# A nanobody against ferredoxin CarAc

The surface of ferredoxin CarAc covered by this nanobody consisted mostly of loops, bordered by a few strand residues. It offered exposed backbone groups, some hydrophobic side chains and charges of both signs.

Target sequence: MQNEYVKICKMEDIKEGIGQRFDIDDENEAAVFKIGDEYYAVDNVCPHNHNAKIYKGDLQDKHVTCPVHGYRFSLLTGEQPDKPGCRLRIFEIKIDGGFLYIKKPGRKIFDFHF

Starting nanobody: EVQVVESGGGLVQPGGSLRLSCAASGFKEGFYSYFIGWYRQAPGNQHERVAIINPNGNTEYPDSVKGRFTISRDNAKNTGYLQMNSLKSEDTAVYYCAAWDADYPDLVYWGQGTQVTVSS

In silico complex, binder last:
């Protein structure tokens, strides 16, 4: 079954360096960041603390820092820079007709981390 | 079954160039959703990631190869590439392609590796 893209917002609604939160589906929400001409969409829920929201995190060097516990994640890979551990999910995006779309992620599988 | 196969390795003089390919097959929804990473291992060393490209086309490199190596992808051909320029003897290693789905990052598909040897 092919996953669908969800229309998120106009490109101009995304501000440089400021995280914005969008729902993707009933189980997933994204944090979207614009850095230069590039857009990044990541899971908005911090894997270490489900109440921590990534869109509020500080940006530096294409990394976002979770605002609650200070965990730092790559916007490109979702990895923490210095260690194996929980990863931040990276969402696929597309730009069409001046709008940003995010691809719905695949269904949750019981092989959750590892 | 998902598989990746590297090619393009060989012997090259310092300062030379090589282009590695990572041909992928068996992907259910195609290559678009996958990260592609290039890793290398010299004898006695741990694996080192030398390039990564995410599904959105964003790239990252360690300082040891930044400016010399370029990763790219051709999703229509299910192929990733590593262009290696200004090669040094320190770049001698077996180079591995790795691919994984953004939704299942712990399931990594590794190739068998291709030897790159940089010597005068």
């Amino acid at each position: 079954m092919q996953n669908e893209y969800v229309k998120i917002c106009k490109m101009e609604d995304i501000k440089e360096g400021i995280g914005q939160r969008f729902d993707i589906d009933d189980e997933n929400e994204a944090a979207v960041f614009k850095i230069g001409d590039e857009y990044y969409a990541v899971d908005n829920v911090c894997p270490h603390n489900h109440n921590a929201k990534i869109y509020k995190g500080d940006l530096q060097d294409k990394h976002v820092t979770c605002p609650v516990h200070g965990y730092r994640f790559s916007l490109l890979t979702g990895e923490q820079p210095d260690k194996p551990g929980c990863r931040l999910r990276i969402f696929e995006i597309k730009i069409d007709g001046g709008f940003l779309y995010i691809k719905k992620p695949g269904r949750k599988i019981f092989d959750f981390h590892f | 079954e998902v598989q990746v196969v590297e090619s393009g390795g060989g012997l090259v003089q310092p300062g030379g160039s090589l282009r590695l390919s990572c041909a992928a097959s068996g992907f259910k929804e195609g290559f678009y959703s996958y990260f592609i990473g290039w890793y290398r291992q010299a004898p006695g060393n741990q694996h080192e990631r030398v390039a990564i490209i995410n599904p959105n086309g964003n790239t990252e490199y360690p300082d040891s190869v930044k400016g010399r190596f370029t990763i790219s992808r051709d999703n229509a051909k299910n192929t990733g590439y590593l262009q290696m320029n200004s090669l040094k003897s320190e770049d001698t290693a077996v180079y591995y392609c790795a691919a994984w789905d953004a939704d299942y990052p712990d399931l990594v598909y590794w190739g068998q590796g291709t030897q790159v040897t940089v010597s005068s």

Every structure and binding effect described here was computed, not measured. Numbering is sequential along each chain and follows no antibody scheme.

Initially, the binder's CDR1 and CDR2 lay against target L76, T77 and I90 through I93. Its framework residue R49 formed a salt bridge with target E79, while CDR3 reached target R87, R89 and G106. Each mutant was built from the best design so far, called the parent.

## D103T

Against the parent, the D103T mutant lost on predicted affinity. In CDR3, D103 had formed a salt bridge with target R89 and a hydrogen bond to the backbone of target G106. The mutant could not be placed reliably. Removing the charge may have mattered in this parent, which was retained.

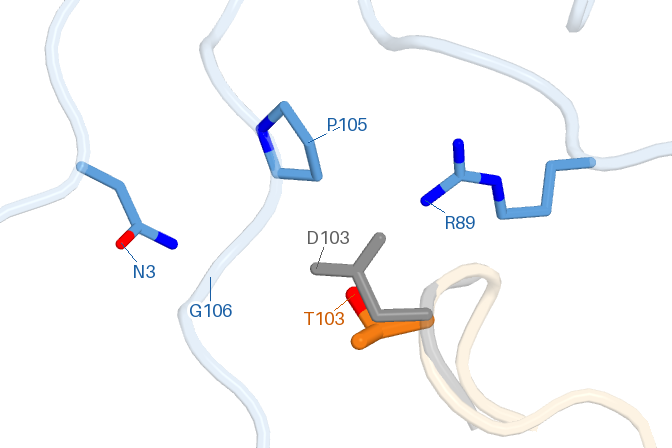
D103T, with the old side chain gray, the new one orange, and target residues including R89, P105 and G106 blue. These views use one predicted model apiece and draw its polar contacts as dashes; the description keeps to bonds found in a majority of the models.

## F35L

Under F35L, the modelled interface became stronger. In CDR1, phenylalanine had rested on target T77 and I90; leucine kept only T77. The binder shifted, bringing its W100 against target E79 and R87 and its A102 against target I90, although its S33, N56 and N58 gave up contacts. The smaller side chain may have let CDR3 settle closer. F35L was carried forward.

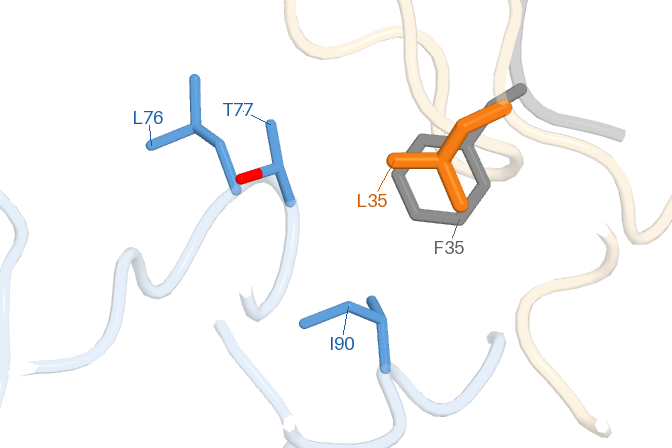
F35L beside target L76, T77 and I90.

## N56S

The N56S mutant was predicted to be a much weaker binder than its parent. In CDR2, N56 had hydrogen-bonded to the backbone of target F91 and I93 and leaned on E92. No dependable arrangement emerged with serine, which is probably too short to replace the bridging amide. N56 stayed.

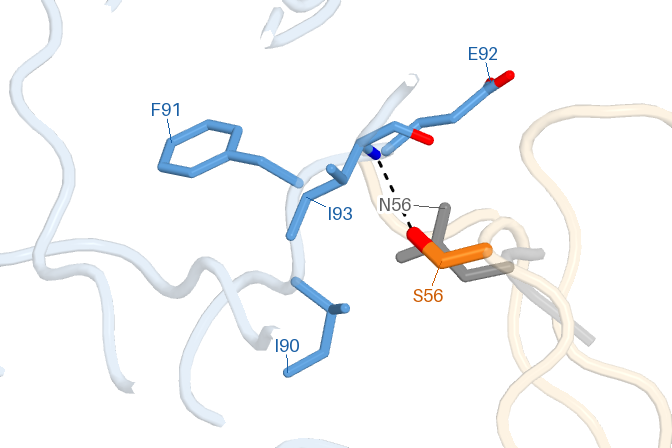
N56S beside target F91, E92 and I93.

## A102Y

Against the parent, A102Y lost heavily on computed affinity. The CDR3 alanine had fitted against target I90, and the mutant's position was uncertain. A site suited to a methyl group plausibly lacked room for an aromatic ring. The edit was dropped.

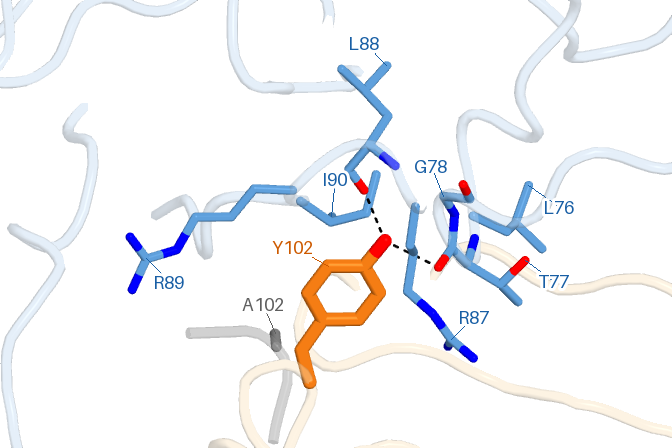
A102Y among target residues including T77, R87 and I90.

## N54D and Y104W

With N54D and Y104W together, the predicted interface became far weaker. N54 in CDR2 had hydrogen-bonded to the backbone of target L76, while Y104 in CDR3 had bonded to that of target R107 and touched K108. The mutant gave no trustworthy complex, so the loss could not be assigned to either edit. Neither was kept.

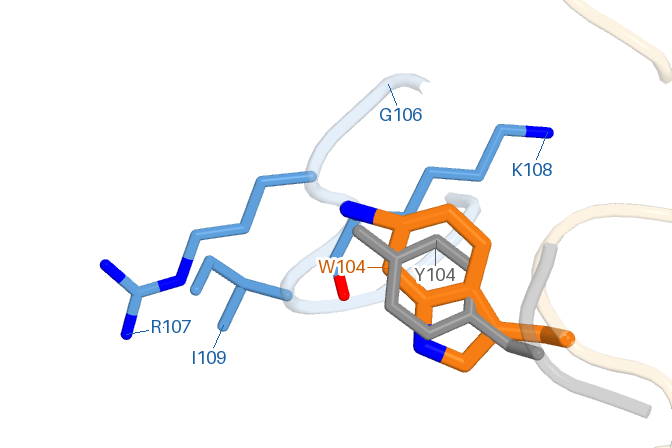
Y104W beside target G106, R107, K108 and I109.

## Y32S

Built from the parent, Y32S was the stronger binder in the prediction. This CDR1 tyrosine had only grazed target E92, and serine merely brushed target E92 and K103. These contacts did not explain the gain. The mutant became the parent.

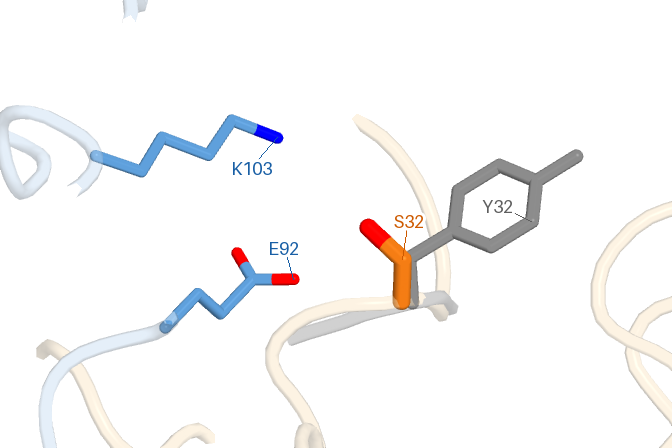
Y32S near target E92 and K103.

## I52L

The I52L mutant roughly tied with the parent on predicted affinity. Both isomers lay against target T77 from CDR2, suggesting that this contact tolerated either branching pattern. Binder Y104 lost its contact with target I109, and I52 was retained.

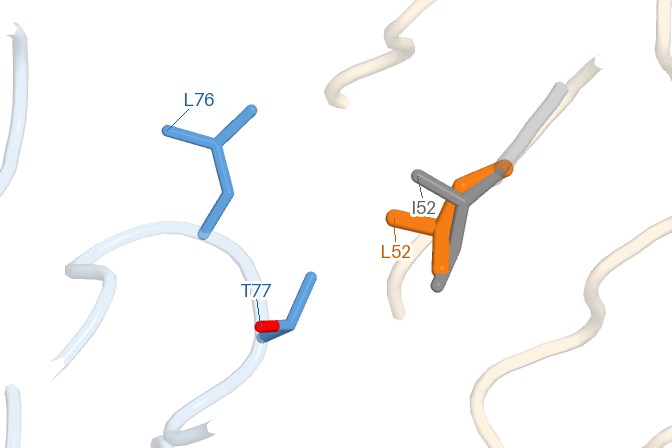
I52L beside target L76 and T77.

## Y104R

Under Y104R, the computed interface became neither clearly stronger nor weaker. Tyrosine had hydrogen-bonded to the backbone of target R107 and lain along R107, K108 and I109; arginine only skimmed the two basic residues. Gains elsewhere may have compensated: binder N54 packed against target L76, and binder A102 formed a backbone-to-backbone hydrogen bond with target I90. The parent stood.

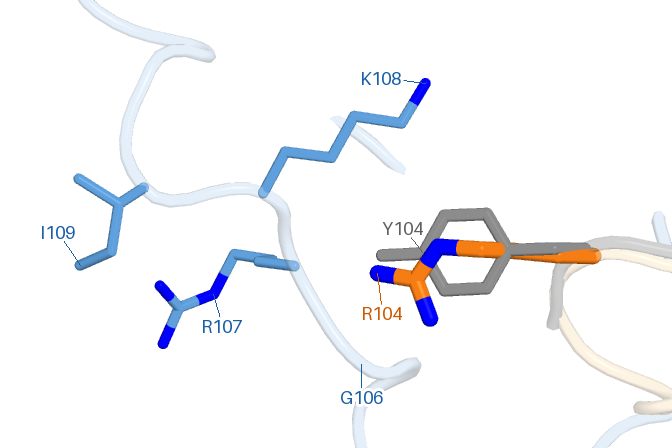
Y104R near target R107, K108 and I109.

## N54V

The N54V mutant was expected to be much the weaker binder. Valine touched target L76, but its side chain could not reproduce asparagine's hydrogen bond to that backbone. The binder shifted and found new contacts at target E79 and S74, while losing its R49 salt bridge, its P55 packing and the bond from its N56 to target F91. N54, which apparently helped hold CDR2 in register, was kept.

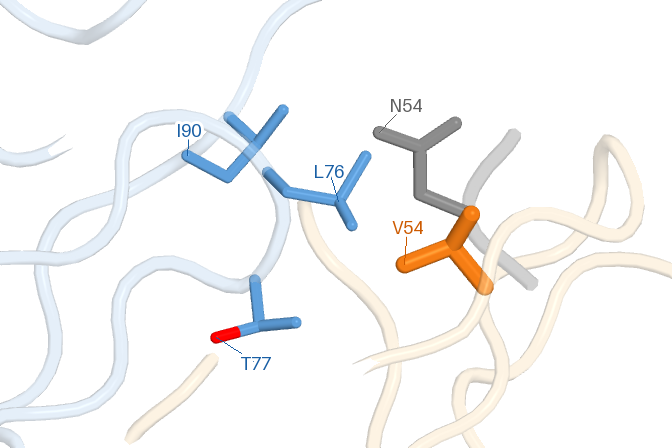
N54V beside target L76, T77 and I90.

## P55Y and A102E

Against the parent, the mutant carrying P55Y and A102E lost by a wide margin on predicted affinity. P55 in CDR2 had rested on target E92, and binder A102 on target I90. The new contacts could not be established. Added bulk, or a charge beside hydrophobic I90, could have been responsible, but the edits were not separated. Both were dropped.

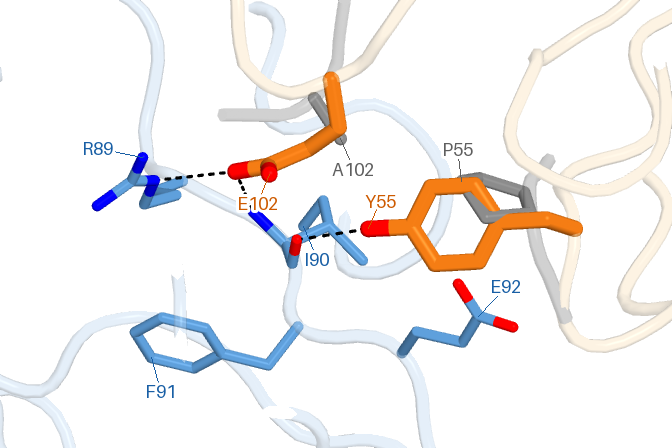
A102E and P55Y near target R89, I90, F91 and E92.

## N58L

Under N58L, the modelled interface grew stronger. The CDR2 asparagine had touched target L76, whereas leucine reached both L76 and Y40, probably a better match for these largely nonpolar side chains. Binder N54 also gained packing against target L76, while binder Y104 left target I109. N58L was carried forward.

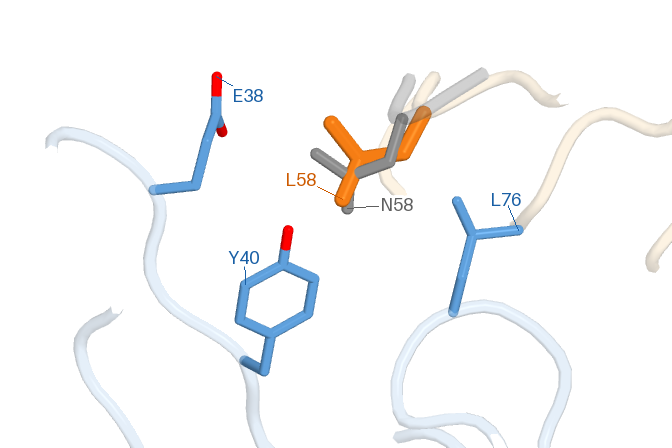
N58L beside target E38, Y40 and L76.

## P55I

Made from the new parent, P55I was predicted to be the weaker binder. Proline had contacted target E92; isoleucine added I90 and F91, and binder E60 reached target L76. The broader contact did not account for the loss, which may instead reflect proline's role in shaping CDR2. P55 stayed.

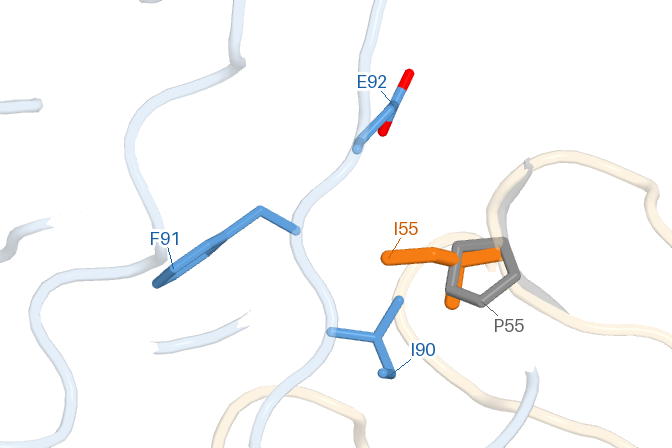
P55I beside target I90, F91 and E92.

## N54Y

The N54Y mutant fell far behind the parent on computed affinity. Asparagine had both packed against target L76 and hydrogen-bonded to its backbone, and no credible placement was found with tyrosine. As with valine, the result suggested a need for the compact amide, which was retained.

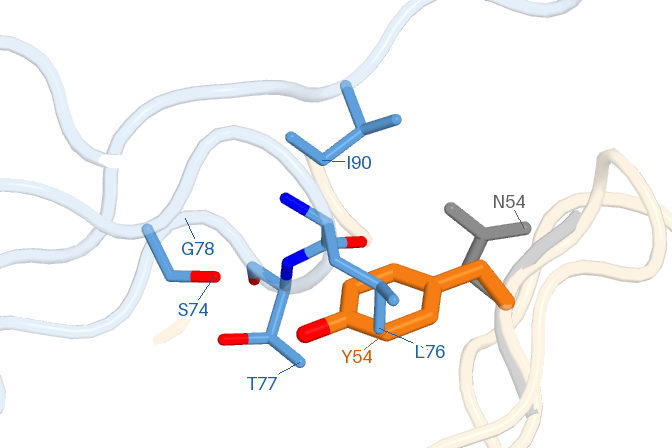
N54Y laid onto the earlier design's pose, near target S74, L76, T77 and I90.

## S33H

With S33H, the predicted interface became weaker. The CDR1 serine had scarcely reached target E92. Histidine hydrogen-bonded to it, but packing was lost between binder N54 and target L76 and between binder A102 and target I90. The new bond seemingly did not repay that cost, and the edit was dropped.

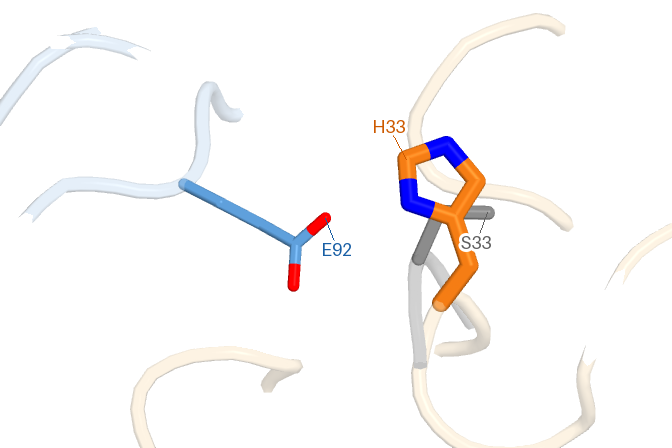
S33H beside target E92.

## E29N and D103T

The mutant combining E29N and D103T was modelled as a stronger binder than its parent. In CDR1, E29 had hardly met target G106, whereas N29 hydrogen-bonded to the backbone of target R107. Binder T103 kept aspartate's packing against target P105 and traded the bond to target G106 for one from its own backbone to target R89. Binder K28 also reached target I109, and binder A102 paired backbones with target I90.

D103T alone had lowered predicted affinity in the starting design, but in this parent D103 had no salt bridge to lose. Either that context or E29N could explain the difference. Both edits were carried forward.

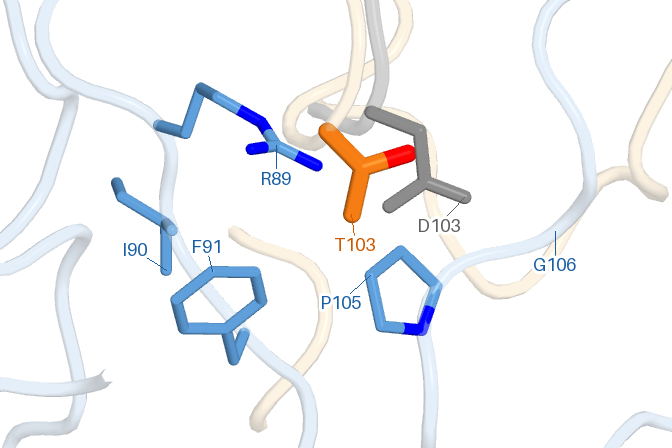
D103T beside target R89, I90, P105 and G106.

## K28Q and W100H

Against the parent, the mutant with K28Q and W100H lost on predicted affinity. In CDR1, glutamine preserved lysine's contact with target I109. In CDR3, tryptophan had covered target E79 and R87, but histidine only grazed R87. Binder S33 and D101 gained hydrogen bonds, while the backbones of binder T103 and P105 lost theirs to target R89 and R87. The smaller ring was a plausible cause, though it was not tested alone. Neither edit was kept.

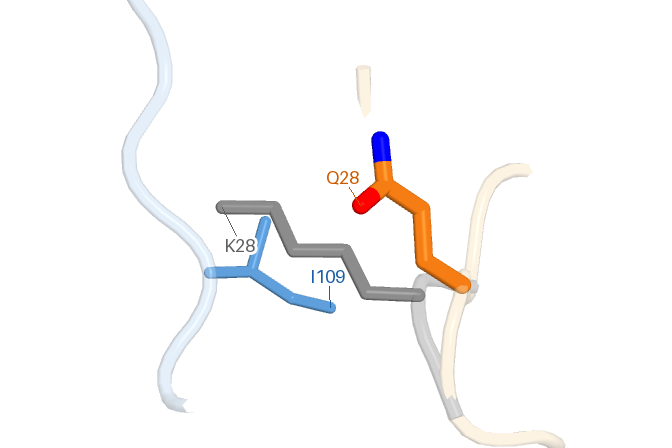
K28Q beside target I109, with the old binder laid onto the new pose.

## The resulting design

The best design carried E29N, Y32S, F35L, N58L and D103T. It was predicted to bind far better than the start, and its interface was modelled with confidence.

Final sequence: EVQVVESGGGLVQPGGSLRLSCAASGFKNGFSSYLIGWYRQAPGNQHERVAIINPNGLTEYPDSVKGRFTISRDNAKNTGYLQMNSLKSEDTAVYYCAAWDATYPDLVYWGQGTQVTVSS

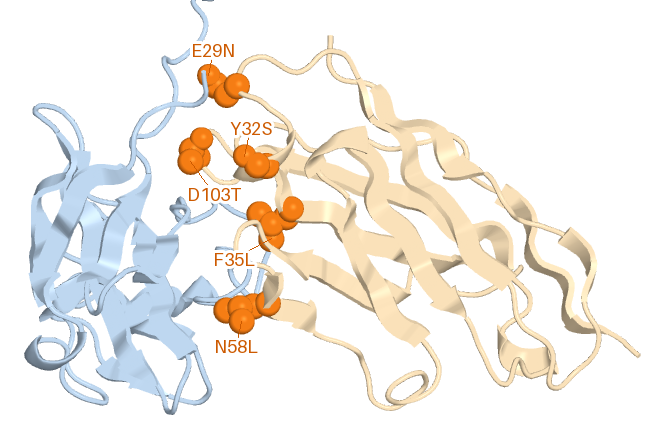
The whole final complex, with the target pale blue, the binder pale orange and side chains that differ from the start as orange spheres.

## What the target wanted

The predictions favored hydrogen bonds to exposed target backbone: from binder N54 to L76, from binder N56 to F91 and I93, and, as part of a paired edit, from binder N29 to R107. Beside these, they favored aliphatic side chains at binder positions 35, 52 and 58, covering target T77, L76 and Y40.

The preferred binder also had serines at 32 and 33, proline at 55 and a small alanine at 102 against target I90. Its R49 paired with target E79, its broad W100 ring covered target E79 and R87, and its CDR3 backbone bonded to target R87, R89 and I90.

The predictions argued against replacing binder N54 or N56, enlarging binder positions 33, 55 or 102, or adding a contact at the expense of neighbouring packing.